# Anatomy of a nanobody interface on a DUF302 domain

The target is a DUF302 domain-containing protein from *Acidilobus*.

Target sequence: MKKIAAEAREVVKEIRDLGYRCSEPEDVGDCLESYVELDDNVVRLVFLQPRYTDLILVKLTDEVSGCEEAIYSPRGLYVLANNPREAADAIISKAKMLIAKPRSGPS

Starting nanobody, numbered sequentially from its first residue: QVQLQESGGGLVQAGGSLRLSCTYSGQGARRYAMGWFRQAPGKERETVATITGHGSFPQYADAVKGRFTISRDNAKDTVYLEMNSLKPEDTAVYYCASTRNLNRWRNPDNWGQGTQVTVSS

In silico complex, binder last:
């Protein structure tokens, strides 16, 4: 968790440098989570530790769930990146895709 | 299952203030997004304000921006709605709600019983 916490803080810093509000990462047991705001929408970032690589792995979702449930949920998008700047760029791009997806339900 | 209980509603004159409270309990309640919704007679229930489980990124309906403040204190398991400069059109039953979905346009998962706010002119 300490190694992933440092990486998560750097990713959040890069997201903020891109001009987006992003909360500090919070340790919620088996993962770290933060939130990024885009166009009055909020996207949850779940920072995960990949088993076989030192790459940065983040699950993006519009739902609150446990860390394990987030890993196995079909909802959301993944970012796998080599460094915090690359991760931040990918997070913003995919977060925009996530909030742009059509949803059935009332406005 | 998250349980929600509102309090603090009542009768107030236009221009006045009220503070609503909603206590929450149950597994995972502190992580769920929380919000206030309202329903006036003959109208659909509408979002008033929402806030994340961290207590960050409060969001407001246009009609209440600058007048209402949502805040959250997980140490007290309570979300608040501070309502200032109240207008007769703010008259409604106010509901506290929780959701696993982070955006205010989706149906919340759990609702409180509601508390009446009446603003007299």
């Amino acid at each position: 968790m300490k190694k992933i916490a440092a990486e998560a803080r750097e990713v959040v810093k890069e997201i903020r440098d891109l001009g987006y509000r992003c909360s500090e990462p919070e340790d919620v047991g088996d993962c770290l989570e933060s939130y990024v705001e885009l166009d009055d929408n909020v996207v949850r970032l779940v920072f995960l530790q990949p088993r076989y690589t030192d790459l940065i792995l983040v699950k993006l979702t519009d739902e609150v769930s446990g860390c394990e449930e987030a890993i196995y949920s079909p909802r959301g998008l993944y970012v796998l990146a080599n460094n915090p700047r690359e991760a931040a760029d990918a997070i913003i791009s995919k977060a925009k895709m996530l909030i742009a997806k059509p949803r059935s339900g009332p406005s | 299952q998250v349980q929600l209980q509102e309090s603090g509603g009542g009768l107030v004159q236009a221009g006045g203030s009220l503070r609503l409270s909603c206590t929450y309990s149950g597994q995972g309640a502190r992580r769920y997004a929380m919000g206030w919704f309202r329903q006036a007679p003959g109208k659909e229930r509408e979002t008033v304000a929402t806030i994340t489980g961290h207590g960050s990124f409060p969001q407001y309906a246009d009609a209440v921006k600058g007048r209402f403040t949502i805040s959250r204190d997980n140490a007290k398991d309570t979300v608040y709605l501070e309502m200032n400069s109240l207008k007769p059109e703010d008259t409604a039953v106010y509901y506290c709600a929780s959701t696993r979905n982070l955006n205010r346009w989706r149906n919340p998962d759990n609702w409180g019983q509601g508390t009446q706010v009446t603003v007299s002119s």

Everything said here about binding, structures included, is inferred by computation and has not been observed.

## CDR1 and the middle of CDR3

Applied to the starting design, the first incumbent, Arg31→Asp/Asn101→Tyr is predicted to favor binding, and the double mutant becomes the new incumbent. In CDR1, Arg31 pairs its charge with target Glu33 but also sits close to like-charged target Arg44; Asp31 gives up both and rests against target Ser65. In CDR3, Asn101 only grazes target Asp62, whereas Tyr101 lies against target Glu63 and Arg75. Relief of the repulsion at Arg44 may contribute, but the swaps arrive together and neither can be credited alone.

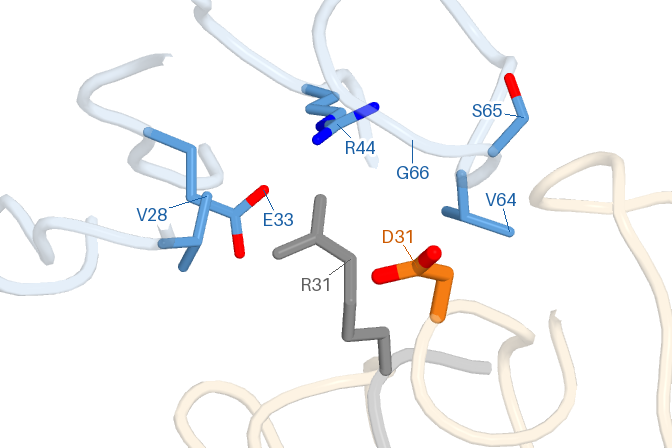
Close-up of Arg31→Asp, with the old side chain in gray, the new one in orange and target residues, including Glu33, Arg44 and Ser65, in blue. Here and below, any dashes link polar atoms that lie close in one sampled model; the text goes by what most predictions agree on, which may be fewer bonds.

In the Tyr101→Arg mutant, the interaction with the target is predicted to be preserved, and the incumbent stays. Tyr101 lies against target Glu63 and Arg75. Arg101 turns to target Asp62, where it forms a salt bridge, but it also comes close to the like charge of target Arg75. Attraction and repulsion plausibly offset each other.

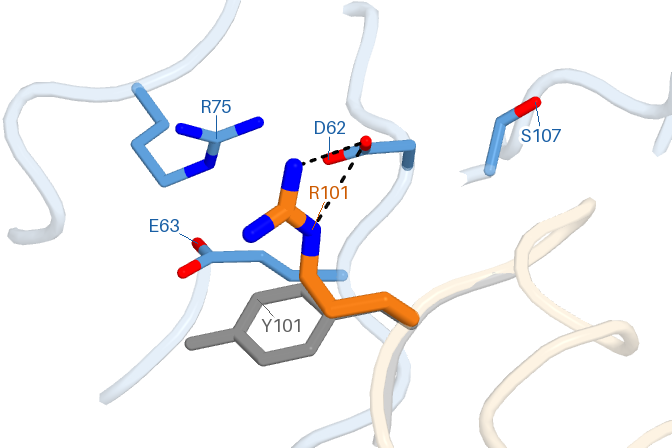
Close-up of Tyr101→Arg in CDR3, with target Asp62, Glu63, Arg75 and Ser107.

It is Thr99→Asp/Tyr101→Asn that is being evaluated, and the resulting binder is predicted to be about as tight as the incumbent, which is kept. Both positions are in CDR3. Residue 99 has only marginal contact with target Val64, as threonine or as aspartate. Asn101 loses the tyrosine's packing and just grazes target Asp62, Glu63 and Arg103. The tyrosine's contacts may therefore be worth little, although a compensating effect from Asp99 cannot be excluded.

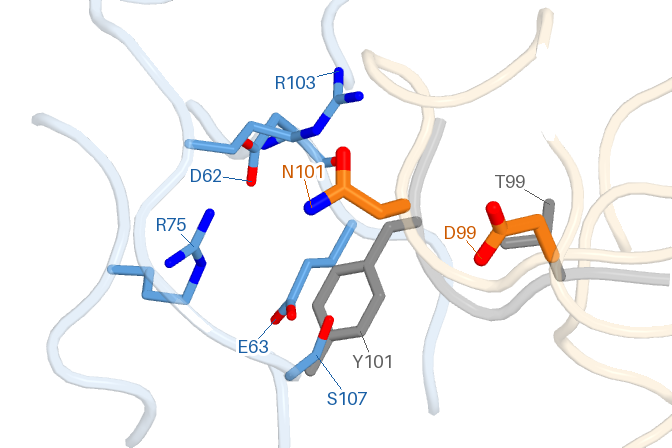
Close-up of Thr99→Asp and Tyr101→Asn, with target Asp62, Glu63, Arg75, Arg103 and Ser107.

## Leu102, and the edges of CDR1 and CDR2

Applied to the incumbent, Leu102→Phe is predicted to disfavor binding, so the leucine stays. This CDR3 side chain nestles among target Tyr35, Val42, Val43, Arg44, Asp62 and Val64, while its backbone hydrogen-bonds to that of target Asp62. Phe102 keeps the contacts with Tyr35, Val42, Asp62 and Val64 but loses those with Val43 and Arg44, along with the backbone bond. The larger aromatic ring probably fits this site less well.

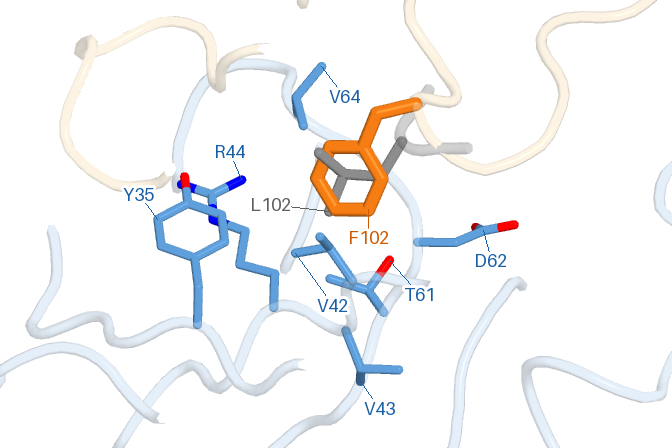
Close-up of Leu102→Phe, with target Tyr35, Val42, Val43, Arg44, Thr61, Asp62 and Val64.

In the Asp31→Ser/Pro58→Ala mutant, the interaction with the target is predicted to be essentially preserved, and the incumbent is unchanged. Ser31, in CDR1, still rests on target Ser65, and Ala58, in CDR2, still makes a backbone hydrogen bond to target Arg21. The unchanged contacts agree with the flat outcome, though opposing effects from the two swaps could be hidden within it.

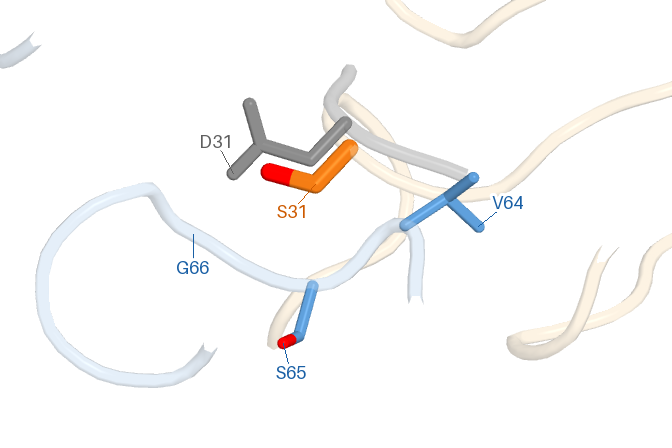
Close-up of Asp31→Ser, with target Val64, Ser65 and Gly66.

## The CDR2 face

It is Phe57→Lys/Gln59→Tyr that is being evaluated, and the resulting binder is predicted to be far looser than the incumbent, which remains in place. Phe57 spreads over target Arg21, Cys22, Ser23, Tyr35, Val36, Glu37 and Val42; Gln59 hydrogen-bonds to target Glu37 and touches Val42. The model places neither replacement reliably, so no new contacts can be described. Trading an aromatic ring for a charged, flexible chain is a plausible source of the loss, but the tyrosine may share in it.

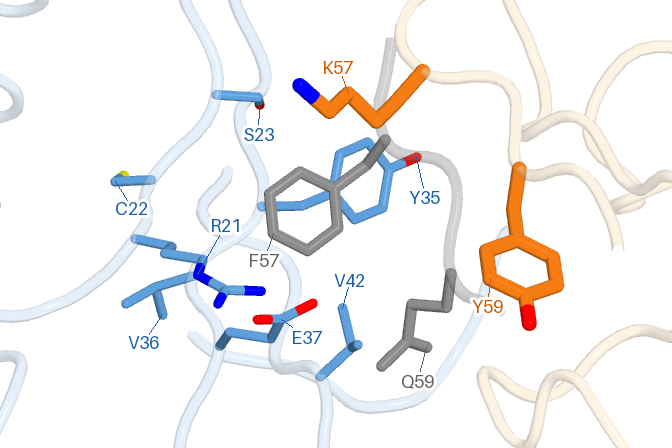
Close-up of Phe57→Lys and Gln59→Tyr, with target Arg21, Cys22, Ser23, Tyr35, Val36, Glu37 and Val42.

Applied to the incumbent, Gly53→Pro/Phe57→Glu is predicted to disfavor binding and is not carried forward. Gly53 has no steady target contact, while Pro53 gains one with target Val64. Glu57 retains only target Tyr35 and Val42 from the broad phenylalanine footprint, and the backbone hydrogen bond from binder Pro58 to target Arg21 disappears. Glu57 also sits close to target Glu37, and this like-charge pairing probably hurts, though the pair leaves the proline's share unknown.

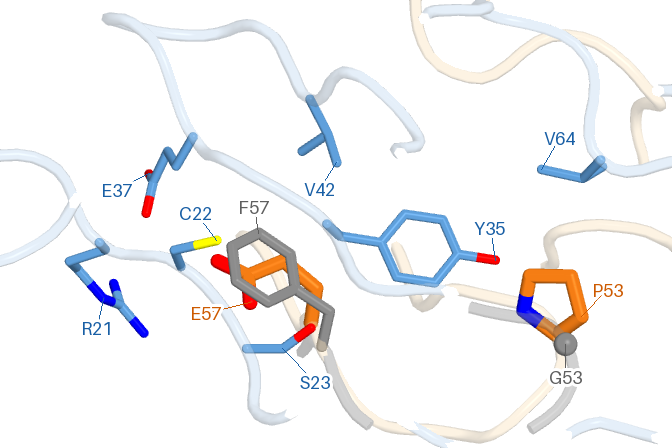
Close-up of Gly53→Pro and Phe57→Glu, with target Arg21, Cys22, Ser23, Tyr35, Glu37, Val42 and Val64.

In the Asp31→Glu/Thr52→Lys mutant, the interaction with the target is predicted to be weakened, and the incumbent holds. Glu31 still rests on target Ser65 and adds a hydrogen bond to the backbone of target Gly66. Residue 52, in CDR2, lies against target Tyr35 both before and after. The only loss is contact between binder Gln59 and target Val42. These changes do not clearly explain the weakening, and neither swap can be singled out.

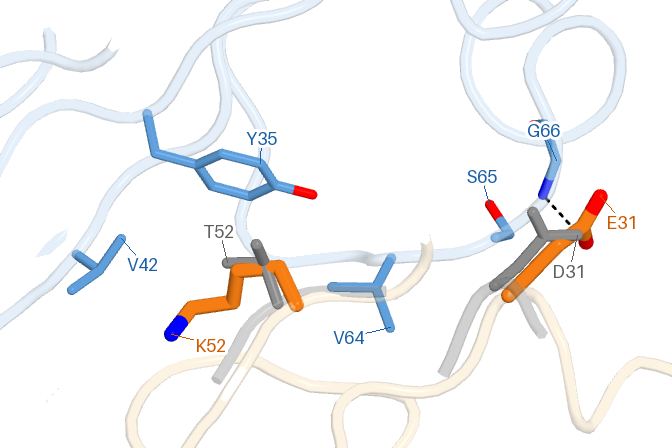
Close-up of Asp31→Glu and Thr52→Lys, with target Tyr35, Val42, Val64, Ser65 and Gly66.

It is Phe57→Trp/Arg100→Met that is being evaluated, and the resulting binder is predicted to be looser than the incumbent, which is retained. Trp57 covers most of the phenylalanine's footprint but loses target Val36 and Glu37. In CDR3, Met100 keeps the backbone hydrogen bond with target Val64 but not the arginine's salt bridge with target Glu69. Hydrogen bonds from binder Pro58 to Arg21 and from Gln59 to Glu37 vanish too. Loss of the charge pairing is one likely contributor, not separable from the tryptophan's effect.

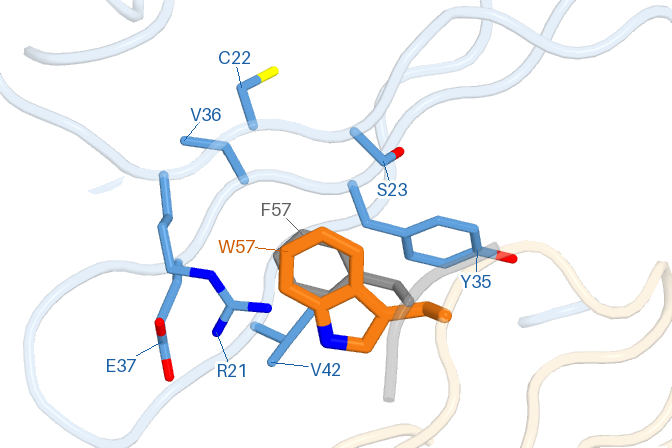
Close-up of Phe57→Trp, with target Arg21, Cys22, Ser23, Tyr35, Val36, Glu37 and Val42.

Applied to the incumbent, His54→Lys is predicted to be roughly binding-neutral, so histidine stays. His54, in CDR2, packs against target Val28; Lys54 loses this and makes only a glancing contact with target Glu33. The lysine's attraction to that acid may make up for the lost packing.

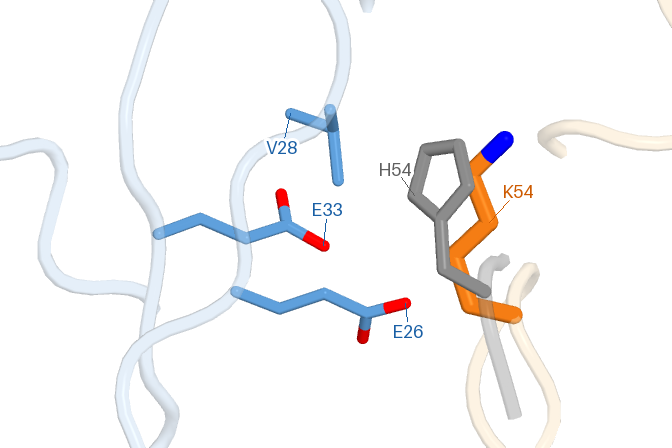
Close-up of His54→Lys in CDR2, with target Glu26, Val28 and Glu33.

## CDR1 and the CDR2 rim

In the Asp31→Tyr mutant, the interaction with the target is predicted to be about as strong as before, and the incumbent stands. Asp31 rests on target Ser65; Tyr31 covers Ser65 and also Gly66. The modest extra contact brings no predicted gain, which suggests that neither a negative charge nor an aromatic ring is decisive here.

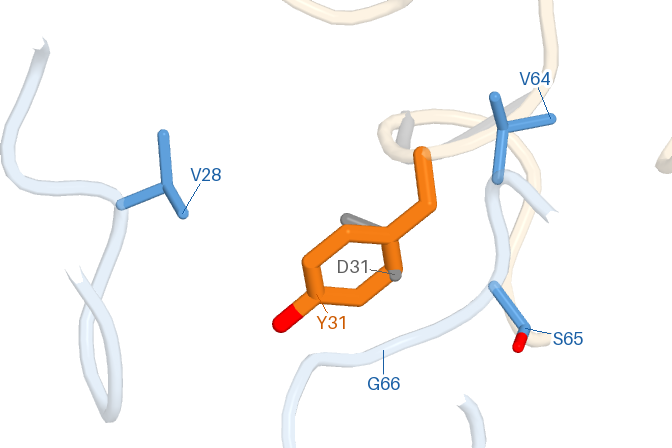
Close-up of Asp31→Tyr in CDR1, with target Val28, Val64, Ser65 and Gly66.

It is Pro58→Ala, this time alone, that is being evaluated, and the resulting binder is predicted to be tighter than the incumbent, whose place it takes. The contacts do not explain why: the backbone hydrogen bond to target Arg21 is lost, and neighboring Phe57 no longer touches target Cys22 or Ser23. The same swap paired with Asp31→Ser was predicted neutral, so the serine may have cancelled a benefit.

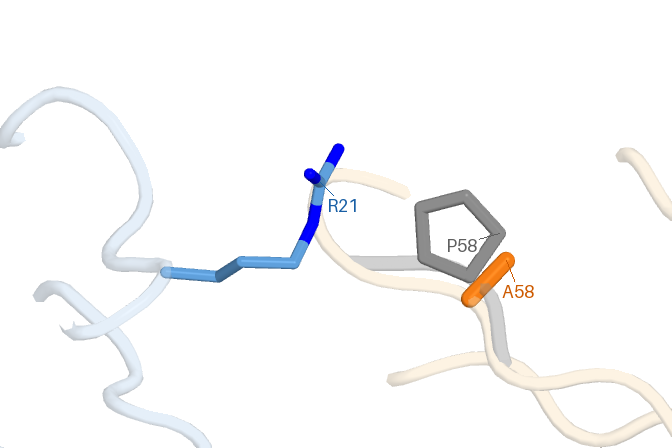
Close-up of Pro58→Ala in CDR2, with target Arg21.

Applied to the incumbent, Ser56→Thr/Arg104→Met is predicted to disfavor binding, and neither swap is kept. In CDR2, Ser56 grazes target Ser23, Glu26 and Tyr35, while Thr56 packs on Glu26. In CDR3, Arg104 lies close to the like charges of target Arg75 and Arg103; Met104 has no steady contact. Binder His54 even gains a hydrogen bond to target Glu33, and Phe57 regains Ser23. By contacts alone this looks favorable, so the predicted loss remains unexplained.

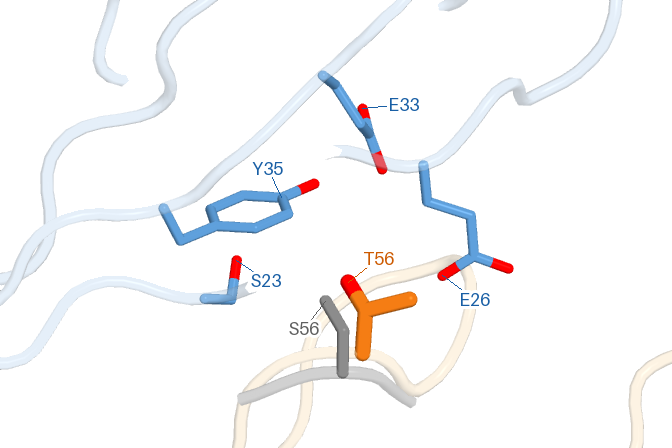
Close-up of Ser56→Thr in CDR2, with target Ser23, Glu26, Glu33 and Tyr35.

## The CDR3 anchor and the CDR2 turn

In the Leu102→Ile mutant, the interaction with the target is predicted to be weakened, and leucine is retained. Ile102 keeps target Tyr35, Val42, Asp62 and Val64, as well as the backbone hydrogen bond with Asp62, but loses Val43 and Arg44. The two side chains are equally greasy and equal in size, so their different branching probably matters.

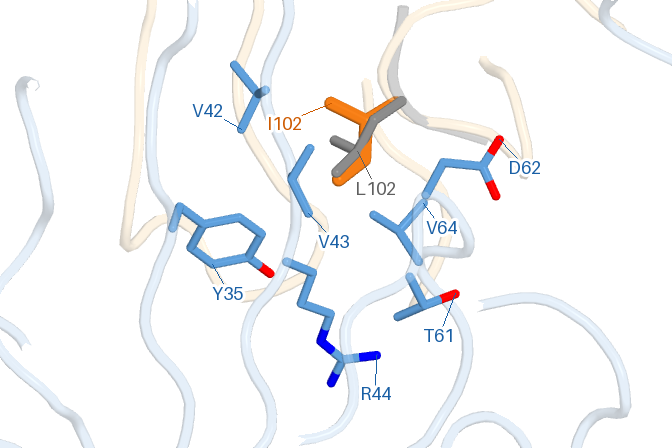
Close-up of Leu102→Ile, with target Tyr35, Val42, Val43, Arg44, Thr61, Asp62 and Val64.

It is Arg100→Tyr/Tyr101→Trp that is being evaluated, and the resulting binder is predicted to be looser than the incumbent, which is unchanged. Tyr100 keeps the backbone hydrogen bond with target Val64 and adds hydrogen bonds and packing to target Glu63 and Ser65. Trp101 reaches target Asp62, Glu63, Arg75, Gly105 and Pro106. Yet binder Leu102 loses target Val43. Crowding by two bulky aromatics may disturb that leucine, but the pair does not settle the cause.

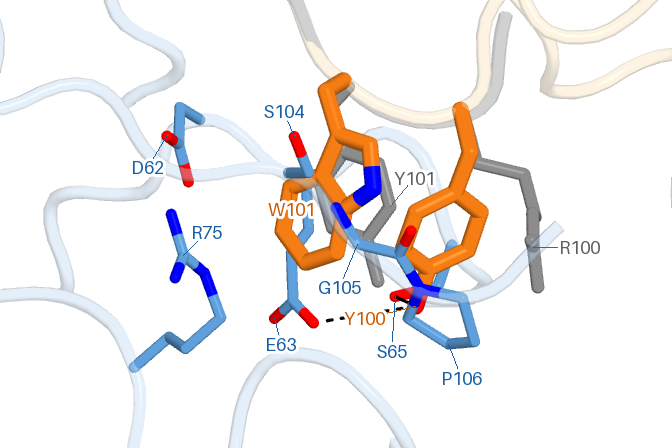
Close-up of Arg100→Tyr and Tyr101→Trp, with target Asp62, Glu63, Ser65, Arg75, Ser104, Gly105 and Pro106.

Applied to the incumbent, Gly53→Ser/Gly55→Pro is predicted to favor binding, and the double mutant is carried forward as the new incumbent. Both positions are in CDR2, and neither glycine has a steady target contact. Ser53 gains none, but Pro55 packs on target Glu26, Glu33, Ser34 and Tyr35. Phe57 regains target Cys22 and Ser23, while Leu102 gives up Arg44. The proline's added contact surface is a likely contributor, although the serine's share is untested.

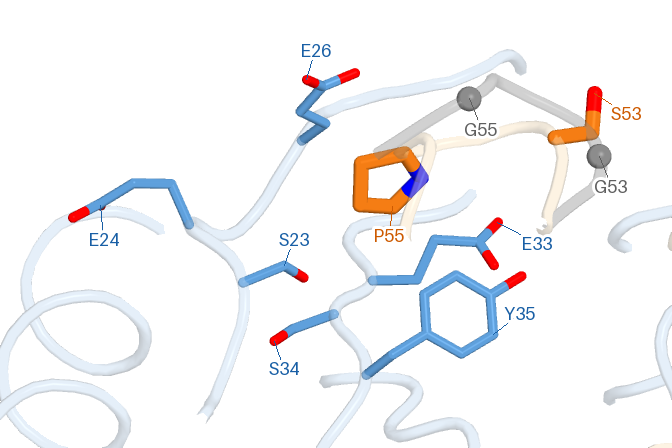
Close-up of Gly53→Ser and Gly55→Pro, with the old binder laid onto the new pose beside target Ser23, Glu24, Glu26, Glu33, Ser34 and Tyr35.

In the Leu102→His mutant, the interaction with the target is predicted to be greatly weakened, so leucine stays. His102 still touches target Tyr35, Val42, Asp62 and Val64 and keeps the backbone hydrogen bond with Asp62; only Val43 is lost. The contacts change far less than the outcome, and the likeliest reason is that a polar ring suits this largely greasy site poorly.

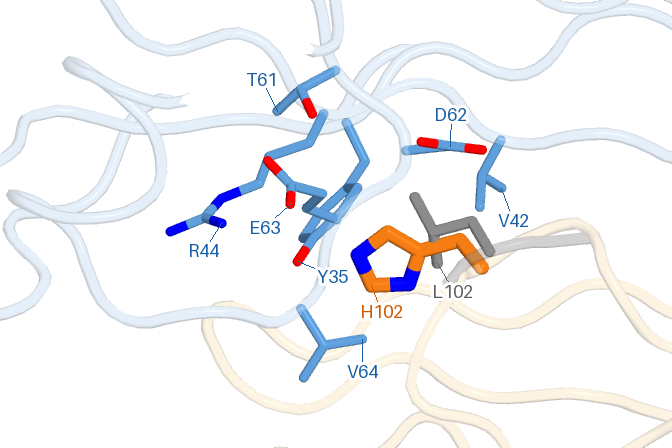
Close-up of Leu102→His, with target Tyr35, Val42, Arg44, Thr61, Asp62, Glu63 and Val64.

It is Tyr101→Ser/Leu102→Ile that is being evaluated, and the resulting binder is predicted to be far looser than the incumbent, which is kept. Ser101 loses the packing on target Glu63 and Arg75, only grazing Asp62 and Val64. Ile102 again loses Val43 while keeping its other contacts and the backbone hydrogen bond. The isoleucine probably contributes, as it was unfavorable alone in an earlier background; the serine's part is unclear.

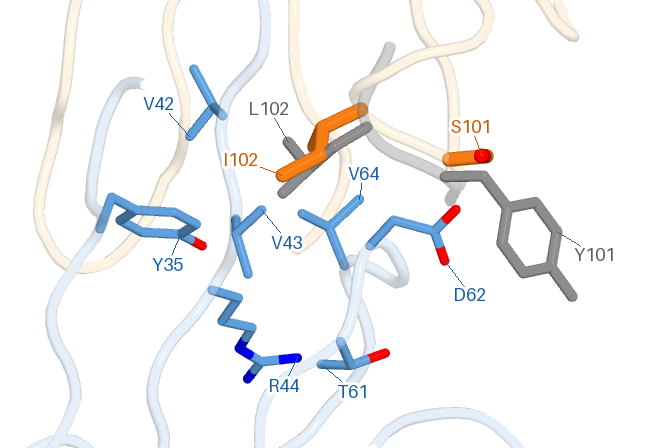
Close-up of Tyr101→Ser and Leu102→Ile, with target Tyr35, Val42, Val43, Arg44, Thr61, Asp62 and Val64.

## The assembled interface

The overall best is the last incumbent, which carries Arg31→Asp, Gly53→Ser, Gly55→Pro, Pro58→Ala and Asn101→Tyr. It is predicted to bind far better than the starting design, through an interface modelled with moderate confidence.

Final nanobody sequence: QVQLQESGGGLVQAGGSLRLSCTYSGQGARDYAMGWFRQAPGKERETVATITSHPSFAQYADAVKGRFTISRDNAKDTVYLEMNSLKPEDTAVYYCASTRYLNRWRNPDNWGQGTQVTVSS

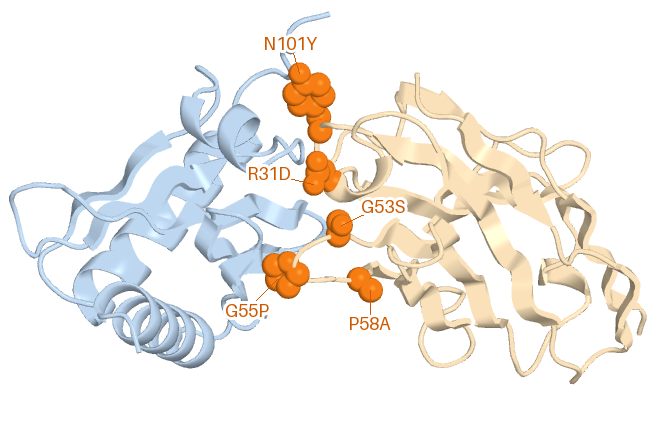
The whole final complex, with the target in pale blue, the binder in pale orange and the side chains that differ from the start as orange spheres.

## What this target wants from a binder

The predictions favor a greasy anchor from CDR3, set against target Tyr35, Val42, Val43 and Val64. Leucine at 102 is the clearest preference: phenylalanine, isoleucine and histidine are each predicted to be worse there on their own.

In CDR2, phenylalanine at 57 appears to suit the broad patch from target Arg21 to Val42. Lysine, glutamate and tryptophan all accompany losses, but always beside a second swap. Acidic side chains near target Glu37 are best avoided. Proline at 55 is promising against target Glu26 to Tyr35, with its credit shared with Ser53, and alanine is preferred over proline at 58.

Arginine at 100 is worth keeping provisionally, since both replacements came in weaker pairs. Gln59 and Asn103 offer polar contacts, to target Glu37 and to the backbone of target Val42; Asn103 was never varied, and Gln59 only within a pair.

Positions 31, 54 and 101 look more forgiving. At 31, aspartate and tyrosine are predicted to serve equally well, while the original arginine, close to target Arg44, seems less suitable. Extra contacts alone are a poor guide: several mutants gain them and are still predicted to bind less well.